Reshaping a nanobody against a PRD domain-containing protein

A histidine sits on a helix of the target, among methionine, tyrosine and asparagine neighbors, with a ring that can either donate or accept a hydrogen bond. The target is a PRD domain-containing protein from Lacticaseibacillus paracasei, and the binder is a nanobody. The structures and effects on binding described here are a prediction model's presumably sensible estimates, and none has been measured.

The target sequence is: MRLVDQYLVRTVGERDSEMFLIHLSVALERSHKQEPVDALPDNLWAEVTADPAYQKALSIWQHVAASRPVEFSDFETRYIIMHLVNILRRG

The starting nanobody is: QVQLVETGGGLVQAGGSLRLSCAASGRIDSNYAMAWFRQAPGTEREFVALILSDGRTEYADSVKGRFVISRDNDKNMAYLQMNSLKSEDTAIYYCGAGFYFLERFLPDRLFYFYWGQGTQVTVSS

Co-folded model of the target and the binder:
Amino acid sequence: MRLVDQYLVRTVGERDSEMFLIHLSVALERSHKQEPVDALPDNLWAEVTADPAYQKALSIWQHVAASRPVEFSDFETRYIIMHLVNILRRG
Amino acid sequence: QVQLVETGGGLVQAGGSLRLSCAASGRIDSNYAMAWFRQAPGTEREFVALILSDGRTEYADSVKGRFVISRDNDKNMAYLQMNSLKSEDTAIYYCGAGFYFLERFLPDRLFYFYWGQGTQVTVSS
Repeated sequence: MRLVDQYLVRTVGERDSEMFLIHLSVALERSHKQEPVDALPDNLWAEVTADPAYQKALSIWQHVAASRPVEFSDFETRYIIMHLVNILRRG
Repeated sequence: QVQLVETGGGLVQAGGSLRLSCAASGRIDSNYAMAWFRQAPGTEREFVALILSDGRTEYADSVKGRFVISRDNDKNMAYLQMNSLKSEDTAIYYCGAGFYFLERFLPDRLFYFYWGQGTQVTVSS
């Protein structure tokens, strides 16, 4: 997490990286507990993937995911990517 | 595709009241939270209040006891009743909608994908 923290701060700024890392921590806890998660609605996901920020959000996620020992579910991954799109599109 | 439109903003004297409305067009699934955020010049957009489809609510500490959020699921509307207004409540107020399952993090703008254009609230002293 430490190298990922520095990468995120440089990429999206300190405040947004902190909130994103809190999301990742909750997602990891849910994965460890094997809790089910609801999928994002398909029409919402289609709008996320069509957003101009999607490719950069995907690139950031791929960088972060490369250092992780635990795989997230498809729903969790989509939610994570949506949050990255939200960070990037504001600005 | 969901579009949100805020109405009800305006100029009001301190101690007064306003009621904001947010109309959603398009489909809002039952798992969407609706929320109000606000932004003053030179600041970041900050959480004000949220309401889940089942009626559960959360408020920023700065507005507790003064603001009441409500929702009409049949009409796809959310409302913010703002009472005992103060000058520090002056801001552009935005309605947001987001898909929820992480209740603890819903007070953050990261969890809202759809946004309105905002409505100005100005509280004069």

Numbering runs sequentially along each chain, with no antibody scheme. Every change is in the binder, and each candidate is built from and compared with the best design so far.

The first candidate changes arginine 109 to leucine and tyrosine 114 to aspartate, both in CDR3. The starting design has no reliable placement on the target, so neither old residue has known contacts. The pair is predicted to destabilize the complex. The placement stays uncertain, leaving no structural explanation, and the changes are dropped.

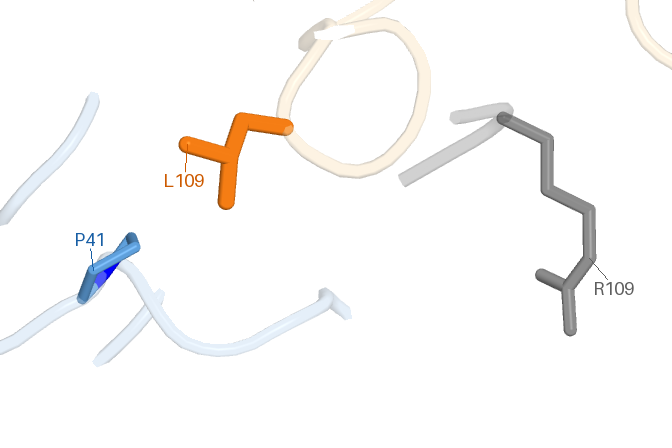
Arginine 109 to leucine near target Pro41, with the old side chain gray, the new one orange and target residues blue. The close-ups each come from a single predicted structure, whose polar contacts are dashed; a bond that most other predictions lack is treated as absent in the text.

Next come phenylalanine 111 to histidine and phenylalanine 113 to leucine, at CDR3 positions whose partners are likewise unknown. The predicted effect is destabilizing. Both changes remove greasy aromatic surface, but without a trustworthy pose no cause can be assigned.

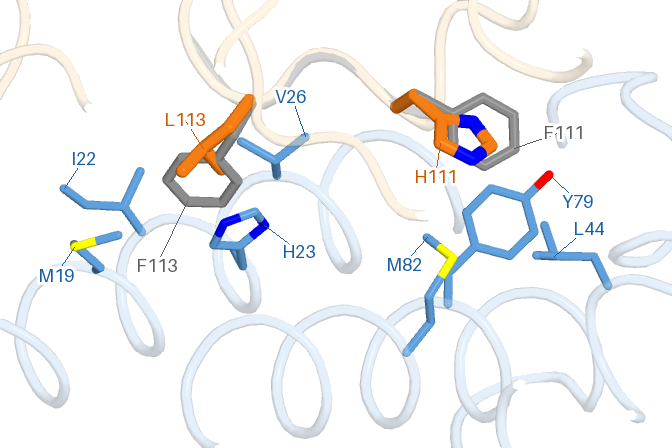
Phenylalanine 111 to histidine and phenylalanine 113 to leucine, with target His23, Tyr79 and Met82.

Phenylalanine 105 to methionine trades a CDR3 ring with no assignable contacts for a flexible hydrophobic chain. Predicted stability is about the same. The binder still finds no definite position, and the change is not kept.

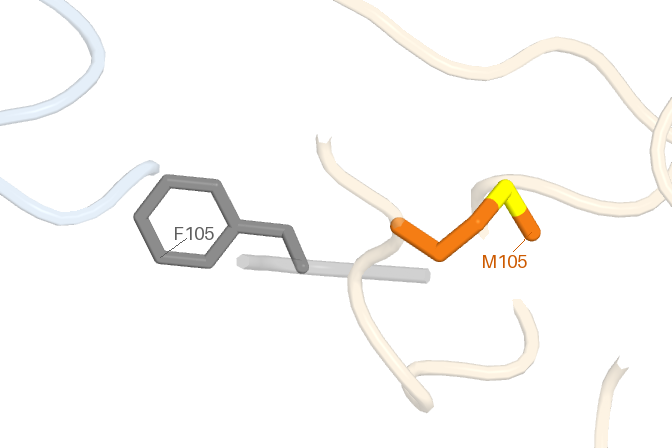
Phenylalanine 105 to methionine, with no target residue close enough to draw.

Phenylalanine 101 to tyrosine and leucine 110 to lysine add a hydroxyl and a positive charge to the still unplaced CDR3. They are predicted to leave the complex essentially unaffected. No dependable contacts emerge, and the starting design stays.

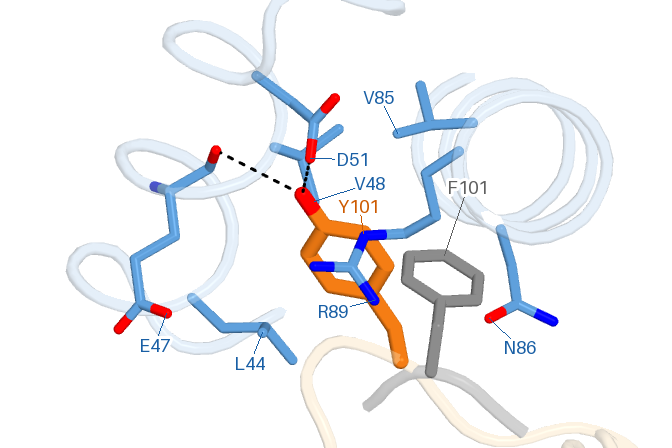
Phenylalanine 101 to tyrosine, with target Leu44, Glu47 and Arg89.

Another CDR3 candidate combines tyrosine 100 to threonine with phenylalanine 111 to aspartate, again replacing rings without known partners. It is predicted to stabilize the complex greatly and becomes the best design so far. A defined pose appears, in which binder Asp111 hydrogen bonds to target His83 and binder Thr100 makes no consistent contact. A carboxylate suits a histidine donor and may fix the loop's position, though the threonine could contribute by altering its shape.

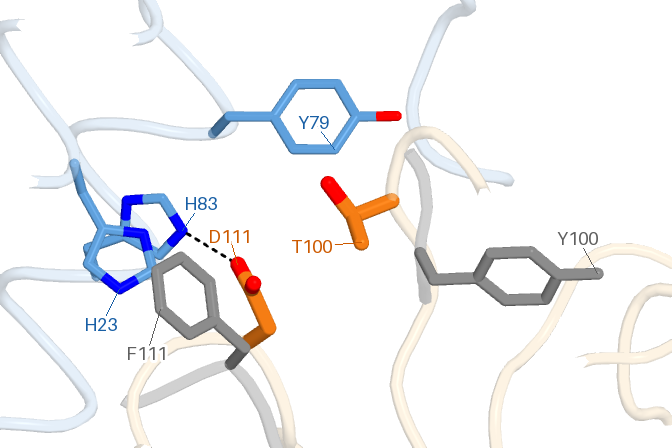
Tyrosine 100 to threonine and phenylalanine 111 to aspartate, with target His23, Tyr79 and His83.

Arginine 27 to asparagine, in CDR1, comes with leucine 110 to tyrosine. The arginine's backbone bonds to target Asn43, while the leucine lies against target Met19, His23, His83 and Ile87 and bonds through its backbone to Asn86. The prediction is strong destabilization. The asparagine only grazes target Asn43, and the tyrosine leaves Met19 and His23 to hydrogen bond with Asp16 and Arg90. Binder Glu103 gains a salt bridge to target Arg30, but binder Arg109 loses its bridge to target Asp16 and its bond to the Asn86 backbone. The new polar contacts may be poor compensation for those lost.

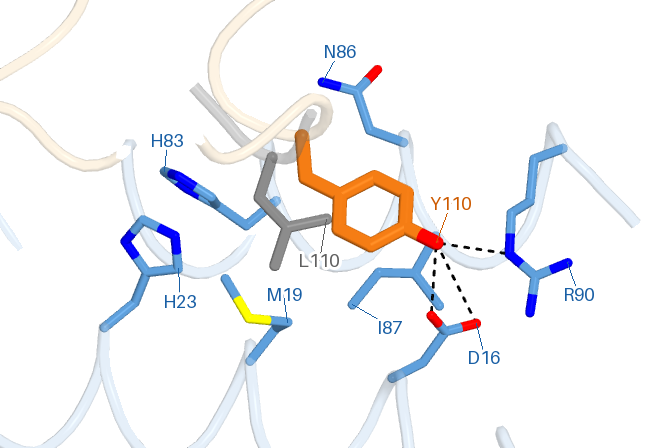
Leucine 110 to tyrosine, with target Asp16, Met19, His23 and Arg90.

Phenylalanine 101 to proline alters a CDR3 residue resting on target Arg30, Val37 and Asp38. This is predicted to stabilize the complex and is carried forward. The proline keeps target Arg30 and Val37 and exchanges Asp38 for Tyr79. Its compact ring probably fits against the tyrosine while stiffening the loop.

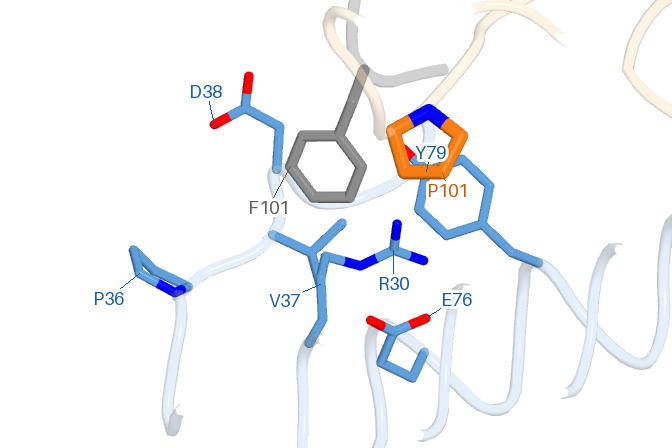
Phenylalanine 101 to proline, with target Arg30, Val37, Asp38 and Tyr79.

Leucine 106 to isoleucine is paired with leucine 110 to tyrosine. The former leucine touches target Ile22 and His23, and the latter occupies the neighboring patch around Met19 and Ile87. Together the changes are predicted to destabilize the complex severely, and the pose becomes uncertain. Both candidates with binder Tyr110 fare badly, suggesting a poor fit for the ring, although neither tests it alone.

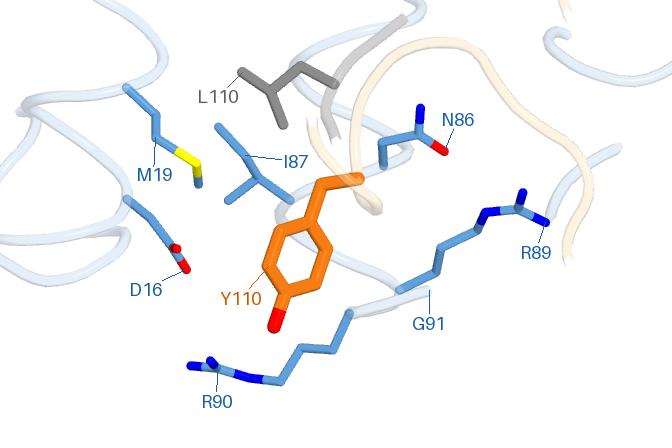
Leucine 110 to tyrosine, overlaid on the earlier pose with target Asp16, Met19 and Ile87.

The next candidate changes tyrosine 32 to glutamine in CDR1 and phenylalanine 113 to alanine. The tyrosine leans on target Pro41. The phenylalanine nestles among target Leu44, Glu47, Val48, Met82, Val85 and Arg89, with a backbone bond to that arginine. A large loss of stability is predicted, and no clear pose survives. Alanine would leave this largely hydrophobic pocket empty, though losing the tyrosine may matter too.

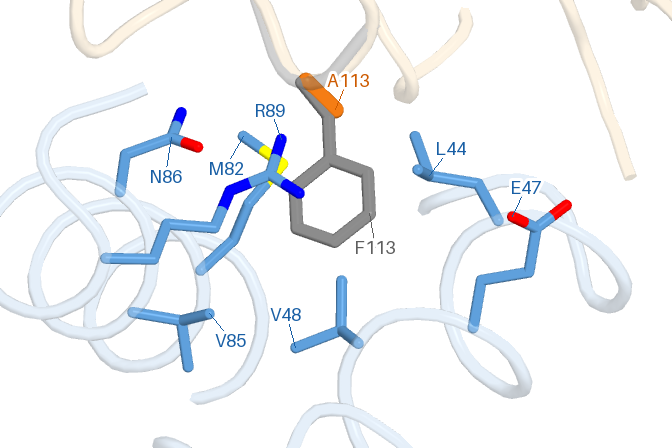
Phenylalanine 113 to alanine, overlaid on the earlier pose with target Leu44, Val48, Met82 and Val85.

Phenylalanine 99 to leucine and phenylalanine 113 to leucine shrink both that pocket residue and a CDR3 ring covering target Leu40, Pro41 and Tyr79. The pair is predicted to destabilize the complex sharply. The binder shifts, with its Leu99 touching target Pro41 and Leu44, and its Leu113 retaining only target Leu44 and the backbone bond to Arg89. Hydrophobicity alone seems insufficient where broad rings had spanned the surface.

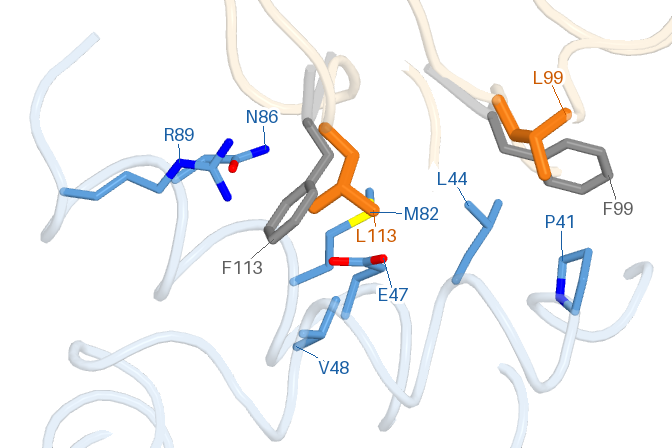
Phenylalanines 99 and 113 to leucine, with target Pro41, Leu44, Met82 and Arg89.

Phenylalanine 99 to tyrosine adds a hydroxyl to the ring on target Leu40, Pro41 and Tyr79, while aspartate 111 to alanine removes the carboxylate bonded to target His83. The modelled complex is much less stable. The tyrosine keeps the ring's partners, but the alanine merely brushes target Asn86. Binder Phe105 replaces binder Leu106 on target His23, and the backbone of binder Leu110 bonds to target His83. Losing the carboxylate is a plausible cause, although the hydroxyl cannot be cleared.

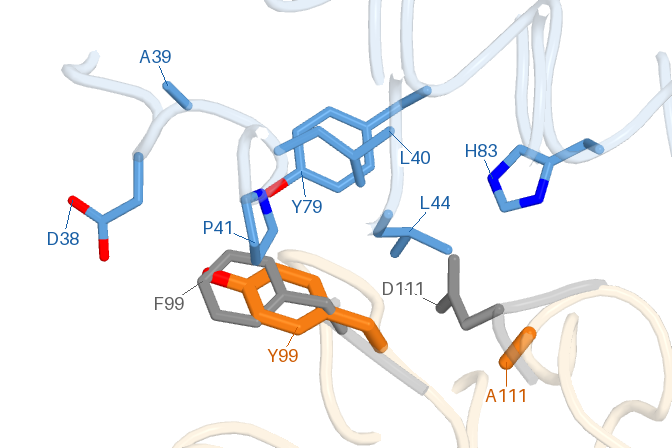
Phenylalanine 99 to tyrosine and aspartate 111 to alanine, with target Leu40, Pro41, Tyr79 and His83.

Arginine 104 to isoleucine accompanies tyrosine 114 to isoleucine. This CDR3 arginine forms a salt bridge with target Glu29, and the tyrosine lies on target Leu44 and Glu47, hydrogen bonding to the latter. The candidate is predicted to destabilize the complex greatly and has no settled pose. Isoleucine can supply neither polar interaction, and this pair cannot show which matters more.

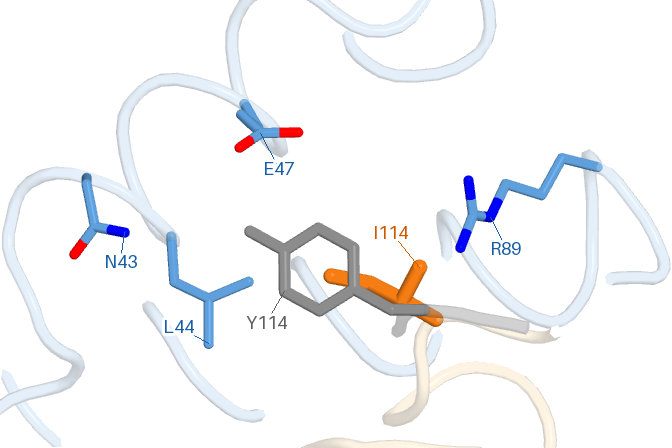
Tyrosine 114 to isoleucine, overlaid on the earlier pose with target Asn43, Leu44 and Glu47.

Tyrosine 112 to leucine changes a CDR3 residue whose only steady contact is a backbone hydrogen bond to target Asn86. Predicted stability falls steeply, and the placement is no longer reliable. The contacts do not explain this, since leucine has the same backbone groups. The ring may support the loop's own fold.

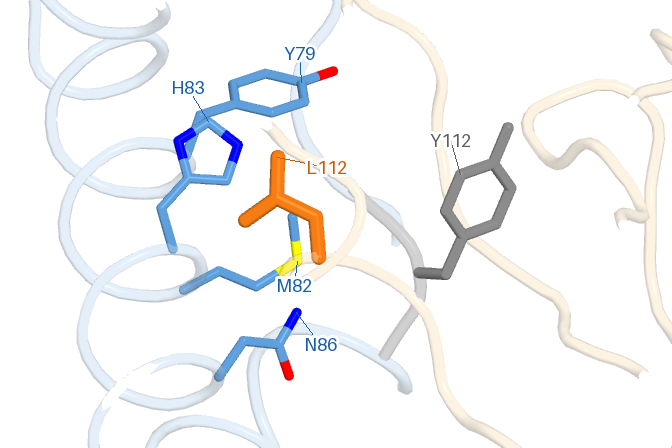
Tyrosine 112 to leucine, overlaid on the earlier pose with target Tyr79, Met82, His83 and Asn86.

Arginine 104 to tyrosine replaces the salt bridge partner of target Glu29, this time alone. It is predicted to make little difference and is not adopted. The tyrosine just skims target Val26. The bridge therefore looks dispensable, which casts suspicion on the loss of binder Tyr114 in the double isoleucine candidate, though isoleucine may also be unsuitable at 104.

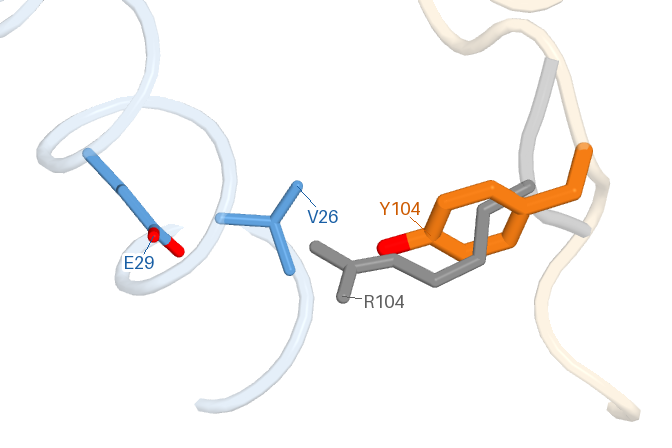
Arginine 104 to tyrosine, with target Val26 and Glu29.

Aspartate 111 to phenylalanine and tyrosine 112 to glycine alter neighbors bonded to target His83 and Asn86, respectively. They are predicted to destabilize the complex heavily, and the pose dissolves into uncertainty. Either could be responsible, since phenylalanine cannot replace the carboxylate's bond and glycine removes the ring while loosening the backbone.

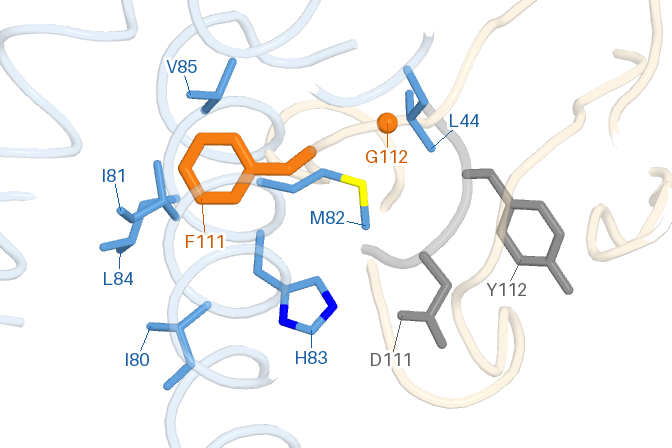
Aspartate 111 to phenylalanine and tyrosine 112 to glycine, overlaid on the earlier pose with target Met82, His83 and Val85.

Phenylalanine 99 to tyrosine now joins leucine 110 to isoleucine. The old residues cover target Leu40, Pro41 and Tyr79, and target Met19, His23, His83 and Ile87, respectively. Conservative as they look, the changes are predicted to destabilize the complex greatly. No dependable pose remains. An added hydroxyl or a branch closer to the backbone might disturb a snug fit, but the effects cannot be separated.

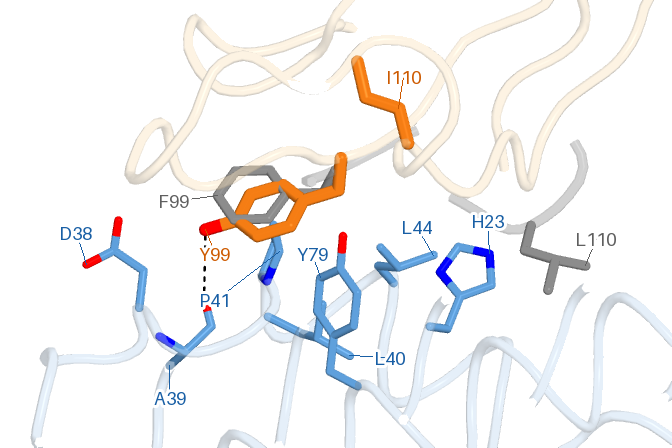
Phenylalanine 99 to tyrosine and leucine 110 to isoleucine, with target His23, Leu40, Pro41 and Tyr79.

Aspartate 29 to phenylalanine changes a CDR1 residue without regular target contact, and phenylalanine 113 to tryptophan enlarges the ring among target Leu44, Val48, Met82 and Val85. This candidate is predicted to stabilize the complex and becomes the best design so far. Binder Phe29 still makes no steady contact. The tryptophan retains the old partners, reaches target Asn86 and hydrogen bonds to target Glu47, as does the backbone of binder Gln1. An indole offers both more surface and a donor, making it the likelier contributor, although it is not tested alone.

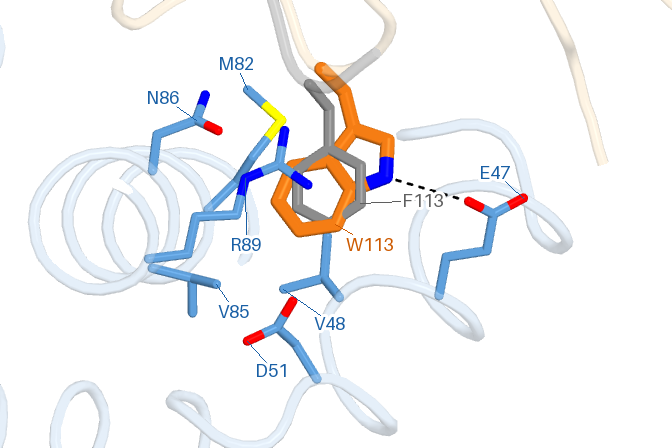
Phenylalanine 113 to tryptophan, with target Glu47, Val48, Met82, Val85 and Asn86.

Leucine 106 to phenylalanine comes with aspartate 108 to proline in CDR3. The leucine sits on target Ile22, His23 and Val26, while the aspartate touches target Met19 and hydrogen bonds to His23. The predicted destabilization is large, and the binder loses its defined position. Proline removes the carboxylate and constrains the backbone, while phenylalanine may crowd the helix.

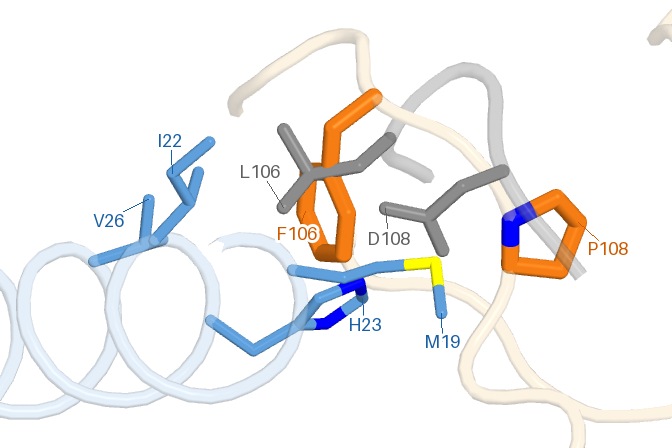
Leucine 106 to phenylalanine and aspartate 108 to proline, overlaid on the earlier pose with target Met19, Ile22, His23 and Val26.

Tyrosine 112 to valine revisits the residue whose backbone bonds to target Asn86. It is predicted to destabilize the complex greatly, leaving no credible pose. As with leucine, the target contacts give no explanation, and a structural role for the tyrosine remains a reasonable inference.

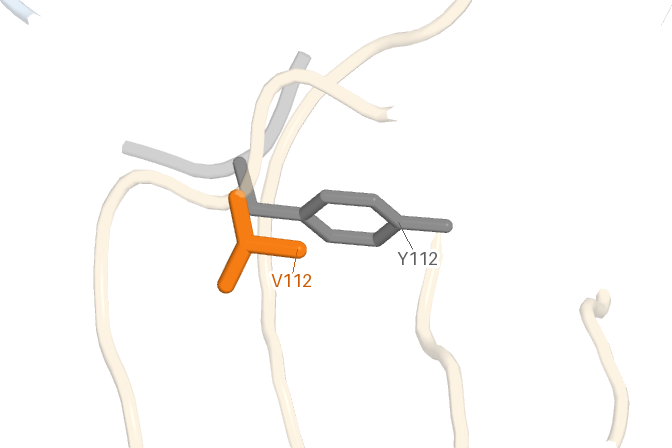
Tyrosine 112 to valine, with no target residue close enough to draw.

The best design overall carries aspartate 29 to phenylalanine, tyrosine 100 to threonine, phenylalanine 101 to proline, phenylalanine 111 to aspartate and phenylalanine 113 to tryptophan. It has a confidently modelled interface and is predicted to form a far more stable complex than the starting design.

Its sequence is: QVQLVETGGGLVQAGGSLRLSCAASGRIFSNYAMAWFRQAPGTEREFVALILSDGRTEYADSVKGRFVISRDNDKNMAYLQMNSLKSEDTAIYYCGAGFTPLERFLPDRLDYWYWGQGTQVTVSS

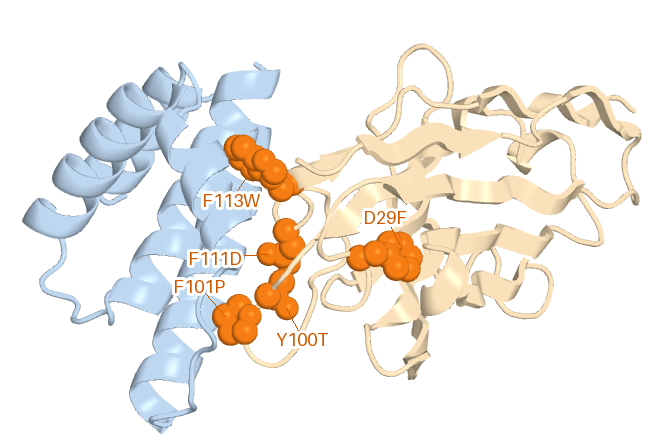
The final complex, with the target pale blue, the binder pale orange and side chains that differ from the start as orange spheres.

The predictions favor an interface carried by CDR3, with binder Asp111 and Asp108 hydrogen bonding to target His83 and His23, and binder Leu106 and Leu110 covering the hydrophobic surface alongside. The pocket lined by target Leu44, Val48, Met82 and Val85 favors a large aromatic at binder position 113, with tryptophan also bonding to target Glu47. Binder Phe99 and a compact Pro101 suit the target's loop and Tyr79, while binder Tyr114 bonds to target Glu47 and binder Arg109 pairs with target Asp16. Binder Tyr112 is worth keeping even though its contact is through the backbone, whereas position 104 tolerates tyrosine in place of arginine.

Single changes argue most directly against aliphatic residues at binder position 112. With less certainty, because the changes come in pairs, the predictions also disfavor shrinking 113, removing the carboxylates at 108 or 111, and replacing Phe99, Leu106, Leu110 or Tyr114, even where the substitute looks similar.